The target was the UPF0235 protein KBB46_03490, from the Patescibacteria group.

Target sequence: MRSPIEPTVIRVRVTSNAKRDGITEGKKGVLEISVKEPPEANRANVKVCQLIAEHFSVPRKNVMITKGSESRSKMILVYKR

Starting minibinder: GDDEDVFEANMRRVRRIFDRFAPRFDEIAKRFDRADDEELDEVDREWDELVKEVNRKIRKAIEEAEEED

The predicted pose of the binder on its target:
């Protein structure tokens, strides 16, 4: 029996410059993510992907974020097994 | 093994599909930042439809790759 590979695109909304890192489930399947890093720093994107990987219990390499977006709403691709 | 090779190939394939839709995702994301309550439902519906389309294309591409095995 094989484990299915199931890539899924999800919606996230990022709050930067937060007092603490966090992740909560919001309405309509949107994940609300808080990070301490500044909004446009590459460090913020790295932290977001790390929190997502922990949330879904997947390796960090299985999480991809859309680059180039300046919006707080972002797309994340997650590979689950 | 075979599962690891298939996984990595699928990740590259999926990344290409995902990147092609990035401008459309960004456009809708900017509308979320500006939408009032009346517009928000419409933008949310457009977002969901785009996500469904992307997921459908990704599943189809993986199915086609698996047919080679």
């Amino acid at each position: 029996m094989r484990s299915p590979i199931e890539p899924t695109v999800i919606r996230v909304r990022v709050t930067s410059n937060a007092k603490r890192d966090g992740i909560t489930e919001g309405k309509k399947g949107v994940l609300e993510i808080s990070v301490k890093e500044p909004p446009e720093a590459n460090r913020a994107n790295v932290k977001v992907c790390q929190l997502i990987a922990e949330h879904f219990s997947v390796p960090r390499k299985n999480v991809m974020i859309t680059k180039g977006s300046e919006s707080r709403s972002k797309m994340i691709l997650v590979y689950k097994r | 093994g075979d599962d690891e090779d298939v996984f990595e190939a699928n990740m590259r394939r999926v990344r290409r599909i995902f990147d092609r839709f990035a401008p459309r995702f960004d456009e809708i994301a900017k509308r979320f930042d500006r939408a009032d309550d009346e517009e928000l439902d419409e933008v949310d519906r457009e977002w969901d439809e785009l996500v469904k389309e992307v997921n459908r294309k990704i599943r189809k591409a993986i199915e086609e790759a698996e047919e080679e095995d």

All structures and effects on binding described here were predicted by computer, and none was measured in a laboratory.

## Variant 1: positions 26, 33 and 44

D26T and D33R changed the binder's first helix, and D44E its second. Asp26 had rested against target Ser69, Asp33 had hydrogen-bonded to target Ser71, and Asp44 had formed salt bridges with target Arg11 and Lys28.

Judged against the starting design, the mutations conferred diminished predicted binding, and the start remained the running best. The model could not place this variant reliably, so its contacts were unknown and no single mutation could be blamed.

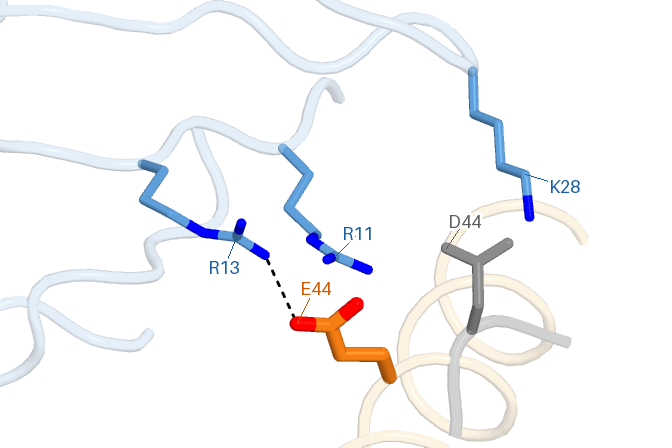
D44E near target Arg11, Arg13 and Lys28, with the old side chain gray, the new one orange and target residues blue. The close-ups each come from a single predicted structure, whose polar contacts are dashed; a bond that most other predictions lack is treated as absent in the text.

## Variant 2: positions 10, 33 and 59

N10H, D33N and R59Y came together. Binder Asn10 had touched target Tyr79, Asp33 had bonded to target Ser71, and Arg59 had paired with target Glu6.

In the model, they rendered the binder far less sticky toward the target, and they were dropped. No dependable bound structure emerged. Tyrosine could not have kept the salt bridge to Glu6, but its share in the loss was unknown.

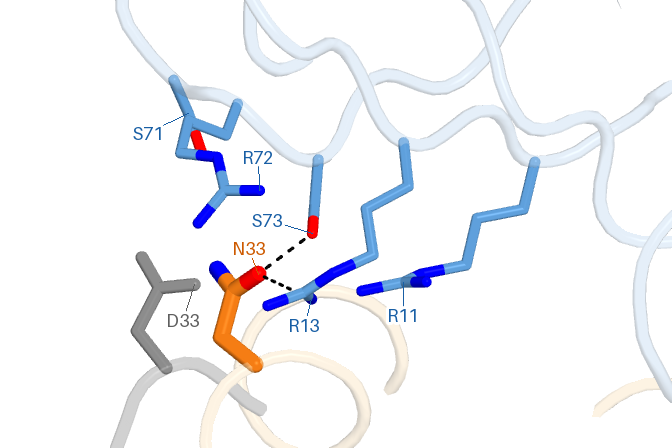
D33N beside target Arg11, Arg13, Ser71, Arg72 and Ser73.

## Variant 3: positions 10, 29 and 60

This variant combined N10I, A29I and K60E. Binder Asn10 had lain against target Tyr79, and Lys60 had no consistent partner. Ala29 had touched target Ser73 and hydrogen-bonded through its backbone to Ser71.

For this mutant, predicted binding was diminished, so the running best stood. Isoleucine may have crowded the space that alanine occupied, but the placement was too uncertain to tell.

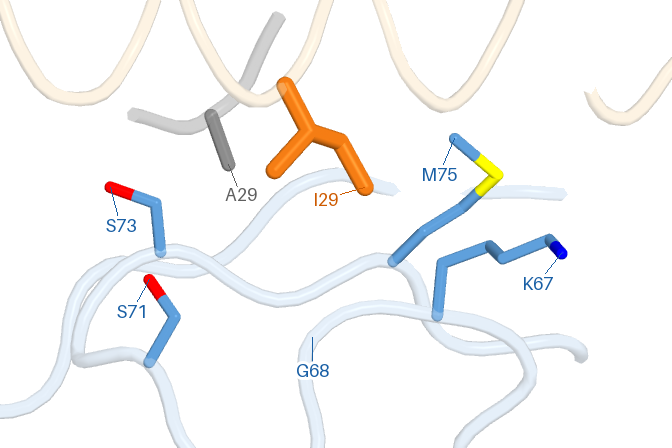
A29I among target Lys67, Gly68, Ser71, Ser73 and Met75.

## Variant 4: position 32

F32E replaced a phenylalanine in the first helix that had only grazed target Arg11, Arg13 and Ser73.

Carrying F32E, the binder was predicted to bind better, and it became the running best. Glu32 formed salt bridges with both arginines and a hydrogen bond to Ser73. These neighbouring arginines on a target strand probably suited a carboxylate better than a nonpolar ring. The gain came although binder Asp33 lost its bond to Ser71, Asp44 its salt bridge to Lys28, and Val51 its contact with Val9.

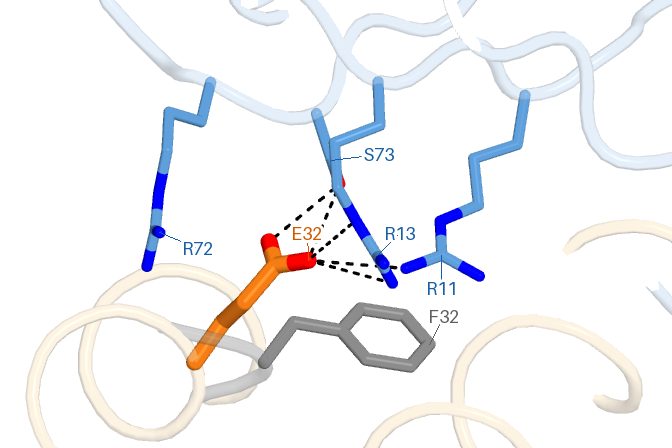
F32E facing target Arg11, Arg13, Arg72 and Ser73.

## Variant 5: position 51

V51I enlarged a valine in the second helix that had leaned on target Met75.

The V51I variant looked like neither a better nor a worse binder in the prediction, and it was not retained. Ile51 kept Met75 and also reached target Arg11. The extra carbon apparently fitted without adding much.

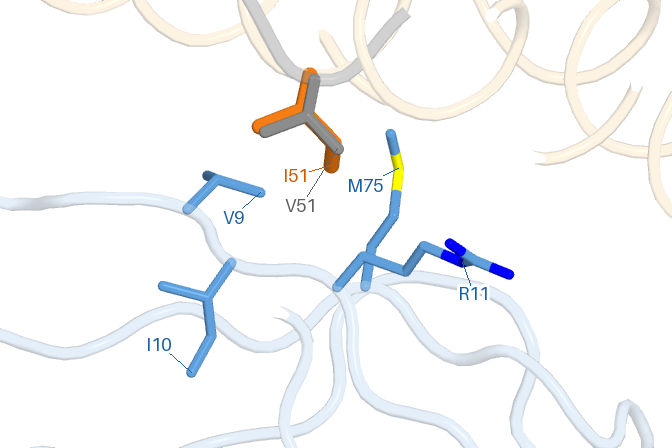
V51I near target Val9, Ile10, Arg11 and Met75.

## Variant 6: positions 44, 45 and 48

D44N, R45G and D48I all fell in the second helix. In the running best, Asp44 had paired with target Arg11 and Arg13, Asp48 had touched target Lys28, and Arg45 had no lasting contact.

Judged against the running best, the set conferred essentially no change in predicted binding and was left behind. Asn44 hydrogen-bonded to Arg11, Ile48 scarcely reached Lys28, and Gly45 made no steady contact. Elsewhere, binder Phe25 met target Lys74 and Arg59 paired with target Glu6. The charge at 44 seemed dispensable, perhaps because Glu32 already served the same arginines.

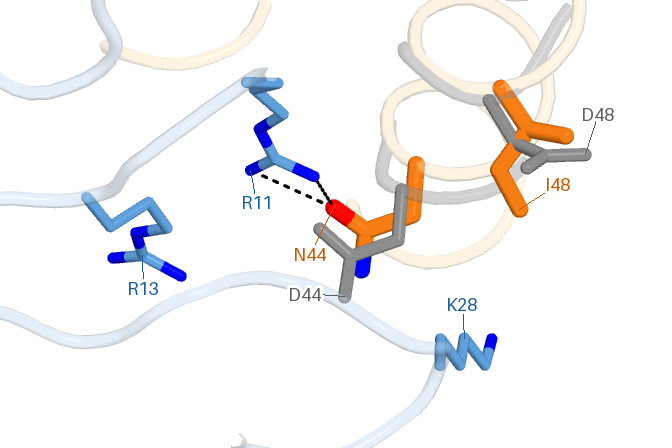
D44N and D48I beside target Arg11, Arg13 and Lys28.

## Variant 7: position 7

F7L changed a phenylalanine early in the first helix that had rested on target Tyr79.

In the model, F7L rendered the binder no more or less sticky, and the running best stayed. Leu7 still met Tyr79, while binder Asp3 gained contact with target Ile5. An aromatic ring therefore seemed unnecessary here.

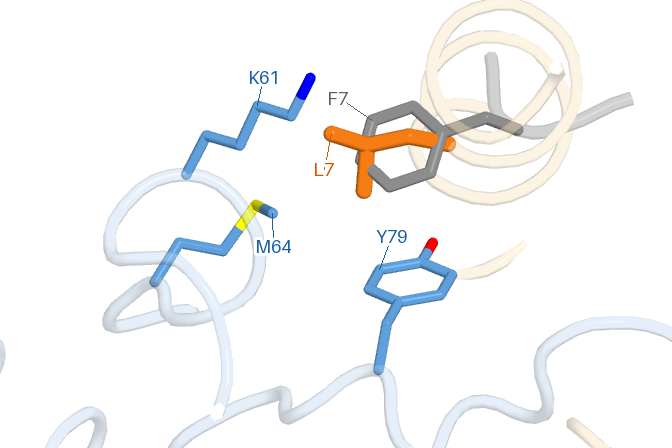
F7L near target Lys61, Met64 and Tyr79.

## Variant 8: positions 33, 44 and 48

D33E, D44Q and D48W each lengthened a side chain. Binder Asp33 had no regular partner, Asp44 had bridged target Arg11 and Arg13, and Asp48 had lain against target Lys28.

This mutant's predicted binding was preserved, and it was not adopted. Glu33 brushed target Arg72, Gln44 hydrogen-bonded to Arg11, and Trp48 rested on Lys28. Again a neutral amide appeared adequate at 44, and position 48 seemed to have room for bulk.

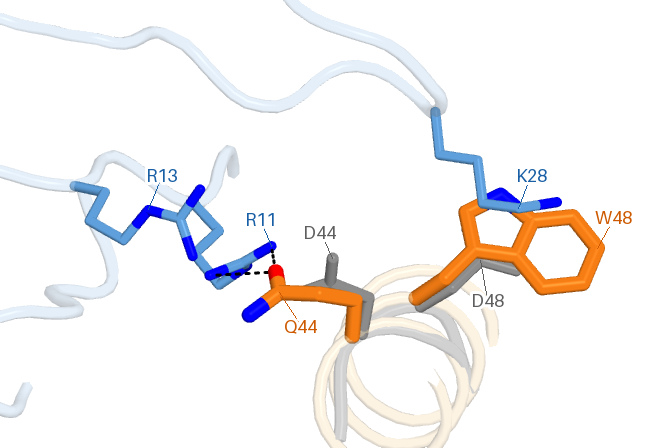
D44Q and D48W beside target Arg11, Arg13 and Lys28.

## Variant 9: position 32

E32I replaced the binder glutamate that had paired with target Arg11 and Arg13 and bonded to Ser73.

Carrying E32I, the binder was predicted to bind worse, so Glu32 stayed. Ile32 made only glancing contact with Arg11 and Ser73, and the binder shifted. Its Asp33, Trp47 and Val51 picked up target Ser71, Lys74 and Val9, respectively, but these contacts apparently could not make up for the lost polar interactions.

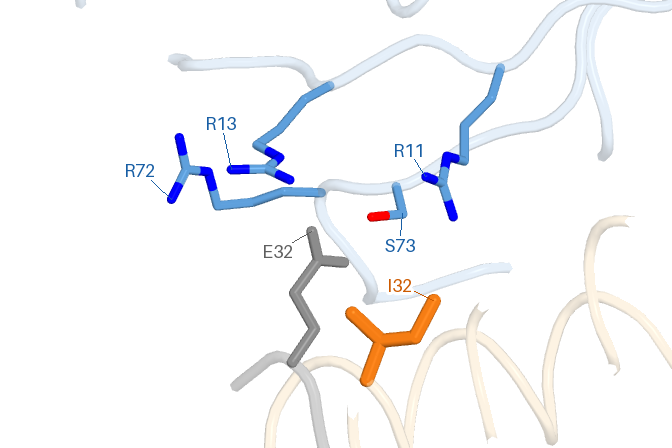
E32I facing target Arg11, Arg13, Arg72 and Ser73.

## Variant 10: positions 7, 32 and 50

F7R, E32V and L50I were made together. Binder Phe7 had touched target Tyr79, Glu32 had engaged Arg11, Arg13 and Ser73, and Leu50 had touched Met75.

The variant looked like a far worse binder in the prediction and was discarded. It had no trustworthy bound arrangement. Losing the carboxylate probably contributed, as with E32I, but the other mutations may have deepened the loss.

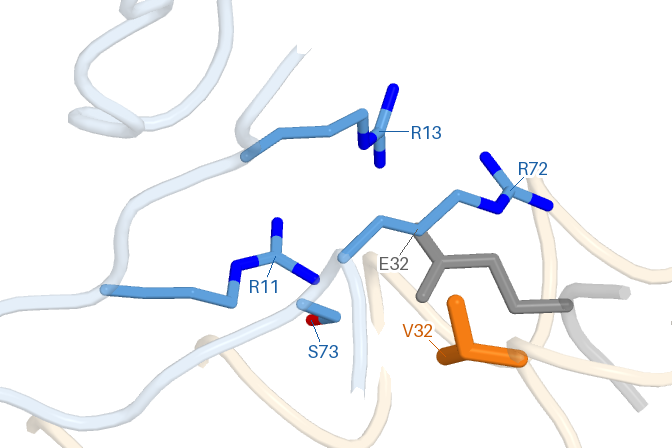
E32V facing target Arg11, Arg13, Arg72 and Ser73.

## Variant 11: positions 25, 28 and 32

F25A, I28L and E32T lay along the first helix. Phe25 had covered target Lys67, Gly68 and Met75, binder Ile28 had no stable contact, and Glu32 had held the target's arginine pair and Ser73.

Judged against the running best, these mutations conferred diminished predicted binding and were set aside. Ala25 touched only Lys67, Leu28 found no partner, and binder Val51 lost Met75. Thr32 touched Ser73 and made a backbone hydrogen bond with target Arg72, but had no charge to offer the arginines. That was a plausible cause, though it was not isolated.

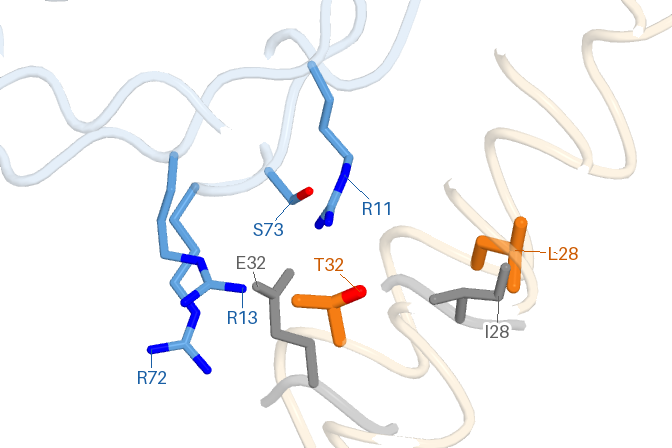
E32T and I28L, with target Arg11, Arg13, Arg72 and Ser73.

## Variant 12: position 25

F25Y added a hydroxyl to the binder ring that had lain over target Lys67, Gly68 and Met75.

In the model, F25Y left the binder about as sticky as before, and it was not kept. Tyr25 held those contacts and hydrogen-bonded to the backbone of target Ser73. The new bond may merely have repaid the cost of taking the hydroxyl out of water.

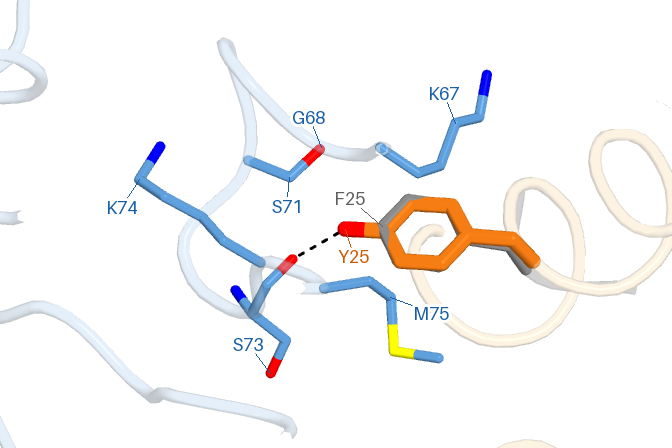
F25Y among target Lys67, Gly68, Ser71, Ser73, Lys74 and Met75.

## Variant 13: position 28

I28L, on its own, changed a first-helix residue that had made no steady contact with the target.

Predicted binding was preserved in this mutant, and the running best was unchanged. Leu28 also stayed clear of the target, although binder Glu32 gained a bond to the backbone of target Ser73. This suggested that I28L had not driven the loss in variant 11.

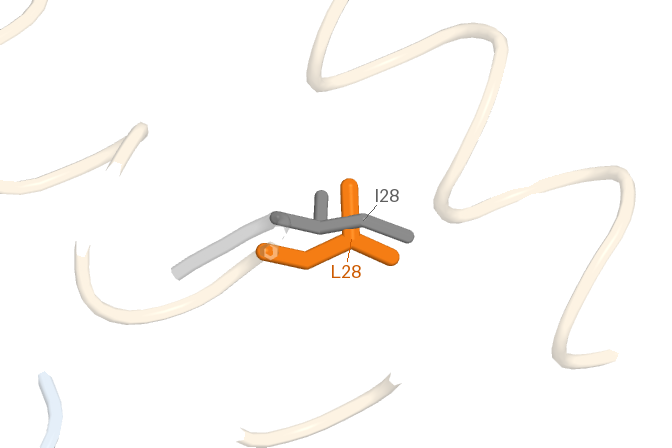
I28L, with no target residue close enough to be drawn.

## Variant 14: positions 45, 51 and 55

R45N, V51L and N55F altered the second helix. Arg45 had no persistent partner, and Val51 had touched target Met75. Asn55 had rested against target Val9 and hydrogen-bonded to its backbone.

Carrying these mutations, the binder was predicted to bind like the running best, which stayed in place. Asn45 bonded to target Lys28 and Leu51 kept Met75, while Phe55 gave up Val9 and only skimmed target Pro7. Binder Glu32 lost its salt bridge to Arg11, but Leu40 reached Arg13 and Trp47 bonded to Ser73. Gains and losses may have cancelled.

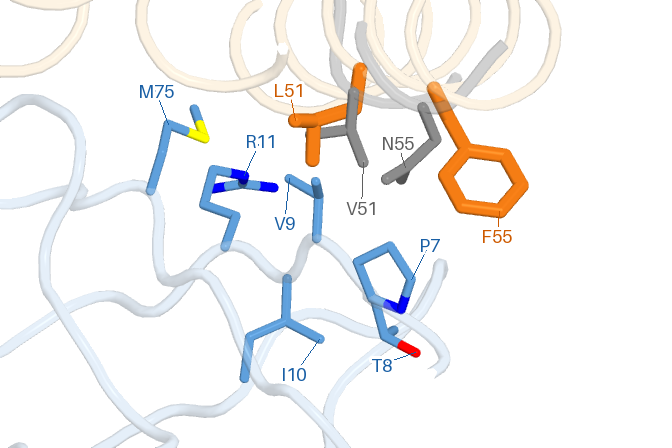
V51L and N55F along target Pro7, Thr8, Val9, Ile10, Arg11 and Met75.

## Variant 15: positions 29, 58 and 62

This variant combined A29L, I58Y and I62M. Binder Ala29 had just reached target Ser71, while Ile58 and Ile62, late in the second helix, had both rested on target Pro7.

It looked like a worse binder in the prediction and was dropped. Leu29 met target Lys67 and Gly68, Tyr58 moved to Val9, and Met62 stayed on Pro7. Binder Val51 traded Met75 for Val9, which Val54 lost. The new side chains may have disturbed a close fit, but none could be singled out.

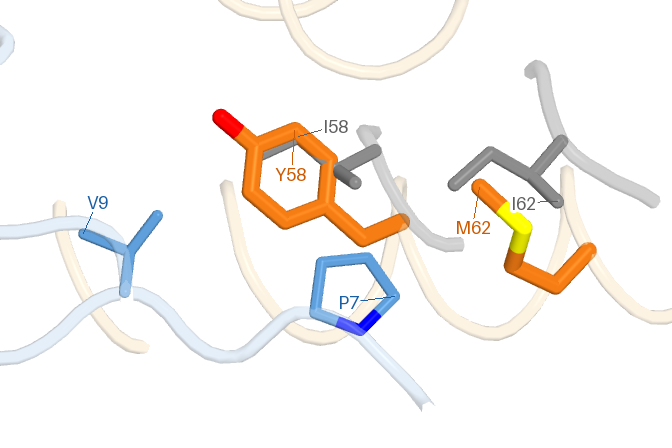
I58Y and I62M near target Pro7 and Val9.

## Variant 16: position 22

A22V enlarged a first-helix alanine that had been in slight contact with target Lys67.

Judged against the running best, A22V conferred no appreciable change in predicted binding and was not carried forward. Val22 touched Lys67 just as lightly, and binder Ile62 lost target Pro7. Position 22 probably lay too near the edge of the interface for this change to matter.

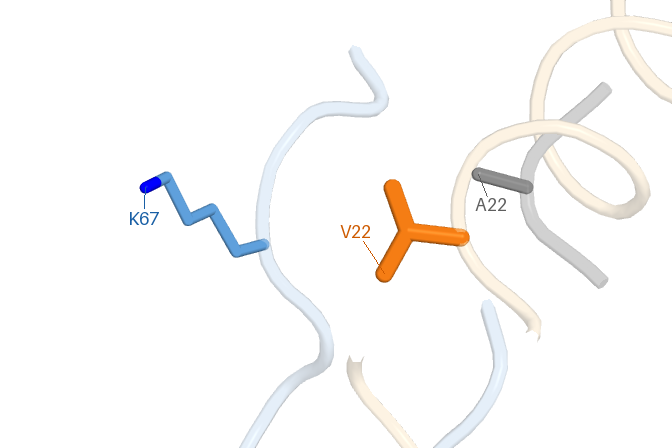
A22V beside target Lys67.

## Variant 17: position 32

E32W put a large aromatic group where binder Glu32 had engaged target Arg11, Arg13 and Ser73.

In the model, E32W rendered the binder less sticky, and the glutamate remained. Trp32 lay against Arg13 and Ser73, and the binder moved, gaining contacts that included a salt bridge from its Glu8 to target Lys61. Phenylalanine, isoleucine and tryptophan had now each fared worse than glutamate in direct comparisons, suggesting that this site rewarded charge and hydrogen bonding over nonpolar bulk.

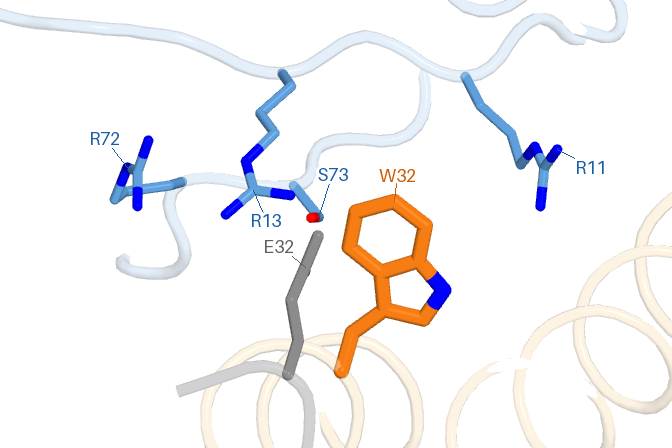
E32W facing target Arg11, Arg13, Arg72 and Ser73.

## Variant 18: positions 18, 25 and 51

F18L and F25A removed rings from the first helix, while V51I enlarged a residue on the second. Phe18 had touched target Val9, Thr66, Lys67 and Met75, Phe25 had covered Lys67, Gly68 and Met75, and Val51 had met Met75.

This mutant's predicted binding was enhanced, and it became the running best. Leu18 kept Val9, Thr66 and Met75, Ala25 kept Met75, and Ile51 spanned Val9, Arg11 and Met75. Binder Asp33 regained its bond to target Ser71. Smaller side chains on one helix may have let both settle better against the target's strands. V51I alone had been neutral and F25A had appeared in a poorer variant, so the credit belonged to the combination.

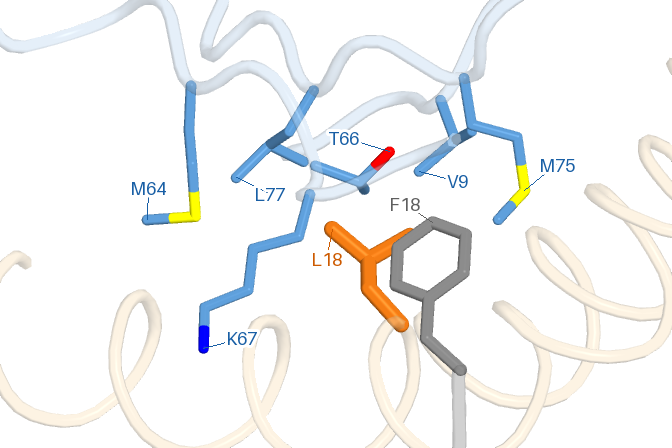
F18L among target Val9, Met64, Thr66, Lys67, Met75 and Leu77.

## Variant 19: position 7

F7I replaced binder Phe7, which in the new running best had touched target Lys61, Asn62 and Tyr79.

Carrying F7I, the binder was predicted to bind better, and the mutation was kept. Ile7 retained Asn62 and Tyr79 and reached target Ile5. Binder Asp3 and Val6 also met Ile5, and Asp3 paired with target Arg81, while Asn10 lost Tyr79 and Met11 lost Met64 and Leu77. The branched side chain may have seated the start of the helix better against these target loops. Leucine had been neutral in an earlier background, so either shape or context could have made the difference.

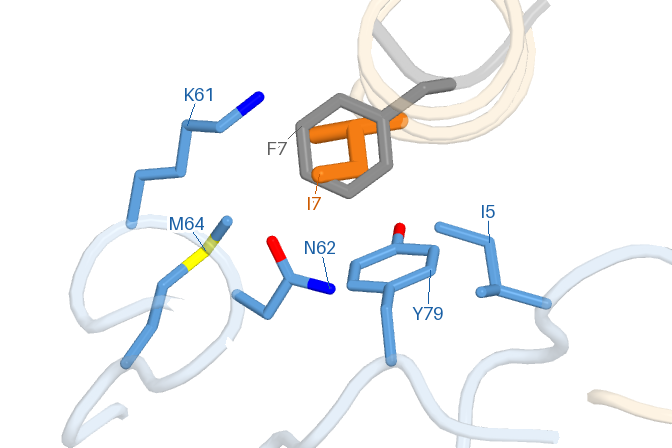
F7I among target Ile5, Lys61, Asn62, Met64 and Tyr79.

## The resulting design

The overall best was variant 19, carrying F7I, F18L, F25A, F32E and V51I. Its interface was modelled with confidence, and it was predicted to bind far better than the start.

Final sequence: GDDEDVIEANMRRVRRILDRFAPRADEIAKREDRADDEELDEVDREWDELIKEVNRKIRKAIEEAEEED

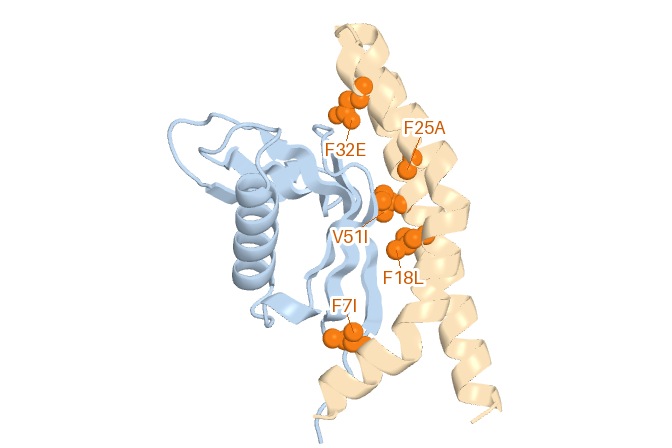
The whole final complex, with the target pale blue, the binder pale orange and side chains that differ from the start as orange spheres.

## What the predictions favored

The clearest preference was for glutamate at binder position 32, facing target Arg11, Arg13 and Ser73. Asp44 and Asp48 added salt bridges to target Arg11 and Lys28, but variants with neutral residues there fared about as well.

Along the target's strands, the predictions favored a largely nonpolar surface. Binder Trp47 and Ile51 lay over Arg11 and Met75, Ile51 and Val54 met Val9, and Val14, Ile58 and Ile62 gathered around Pro7. Asn55 bonded to the backbone of Val9, though a variant without it held level. On the first helix, compact side chains were preferred: isoleucine at 7, against target Ile5, Asn62 and Tyr79, and, in combination with Ile51, leucine at 18 by Thr66 and alanine at 25 by Met75.

The main thing to avoid was an uncharged residue at 32. Enlarging Ala29, or replacing Ile58 and Ile62, also accompanied weaker predicted binding, though only alongside other mutations. Extra contacts alone were no guarantee of improvement, and the predictions favored side chains whose charge and size matched the target surface.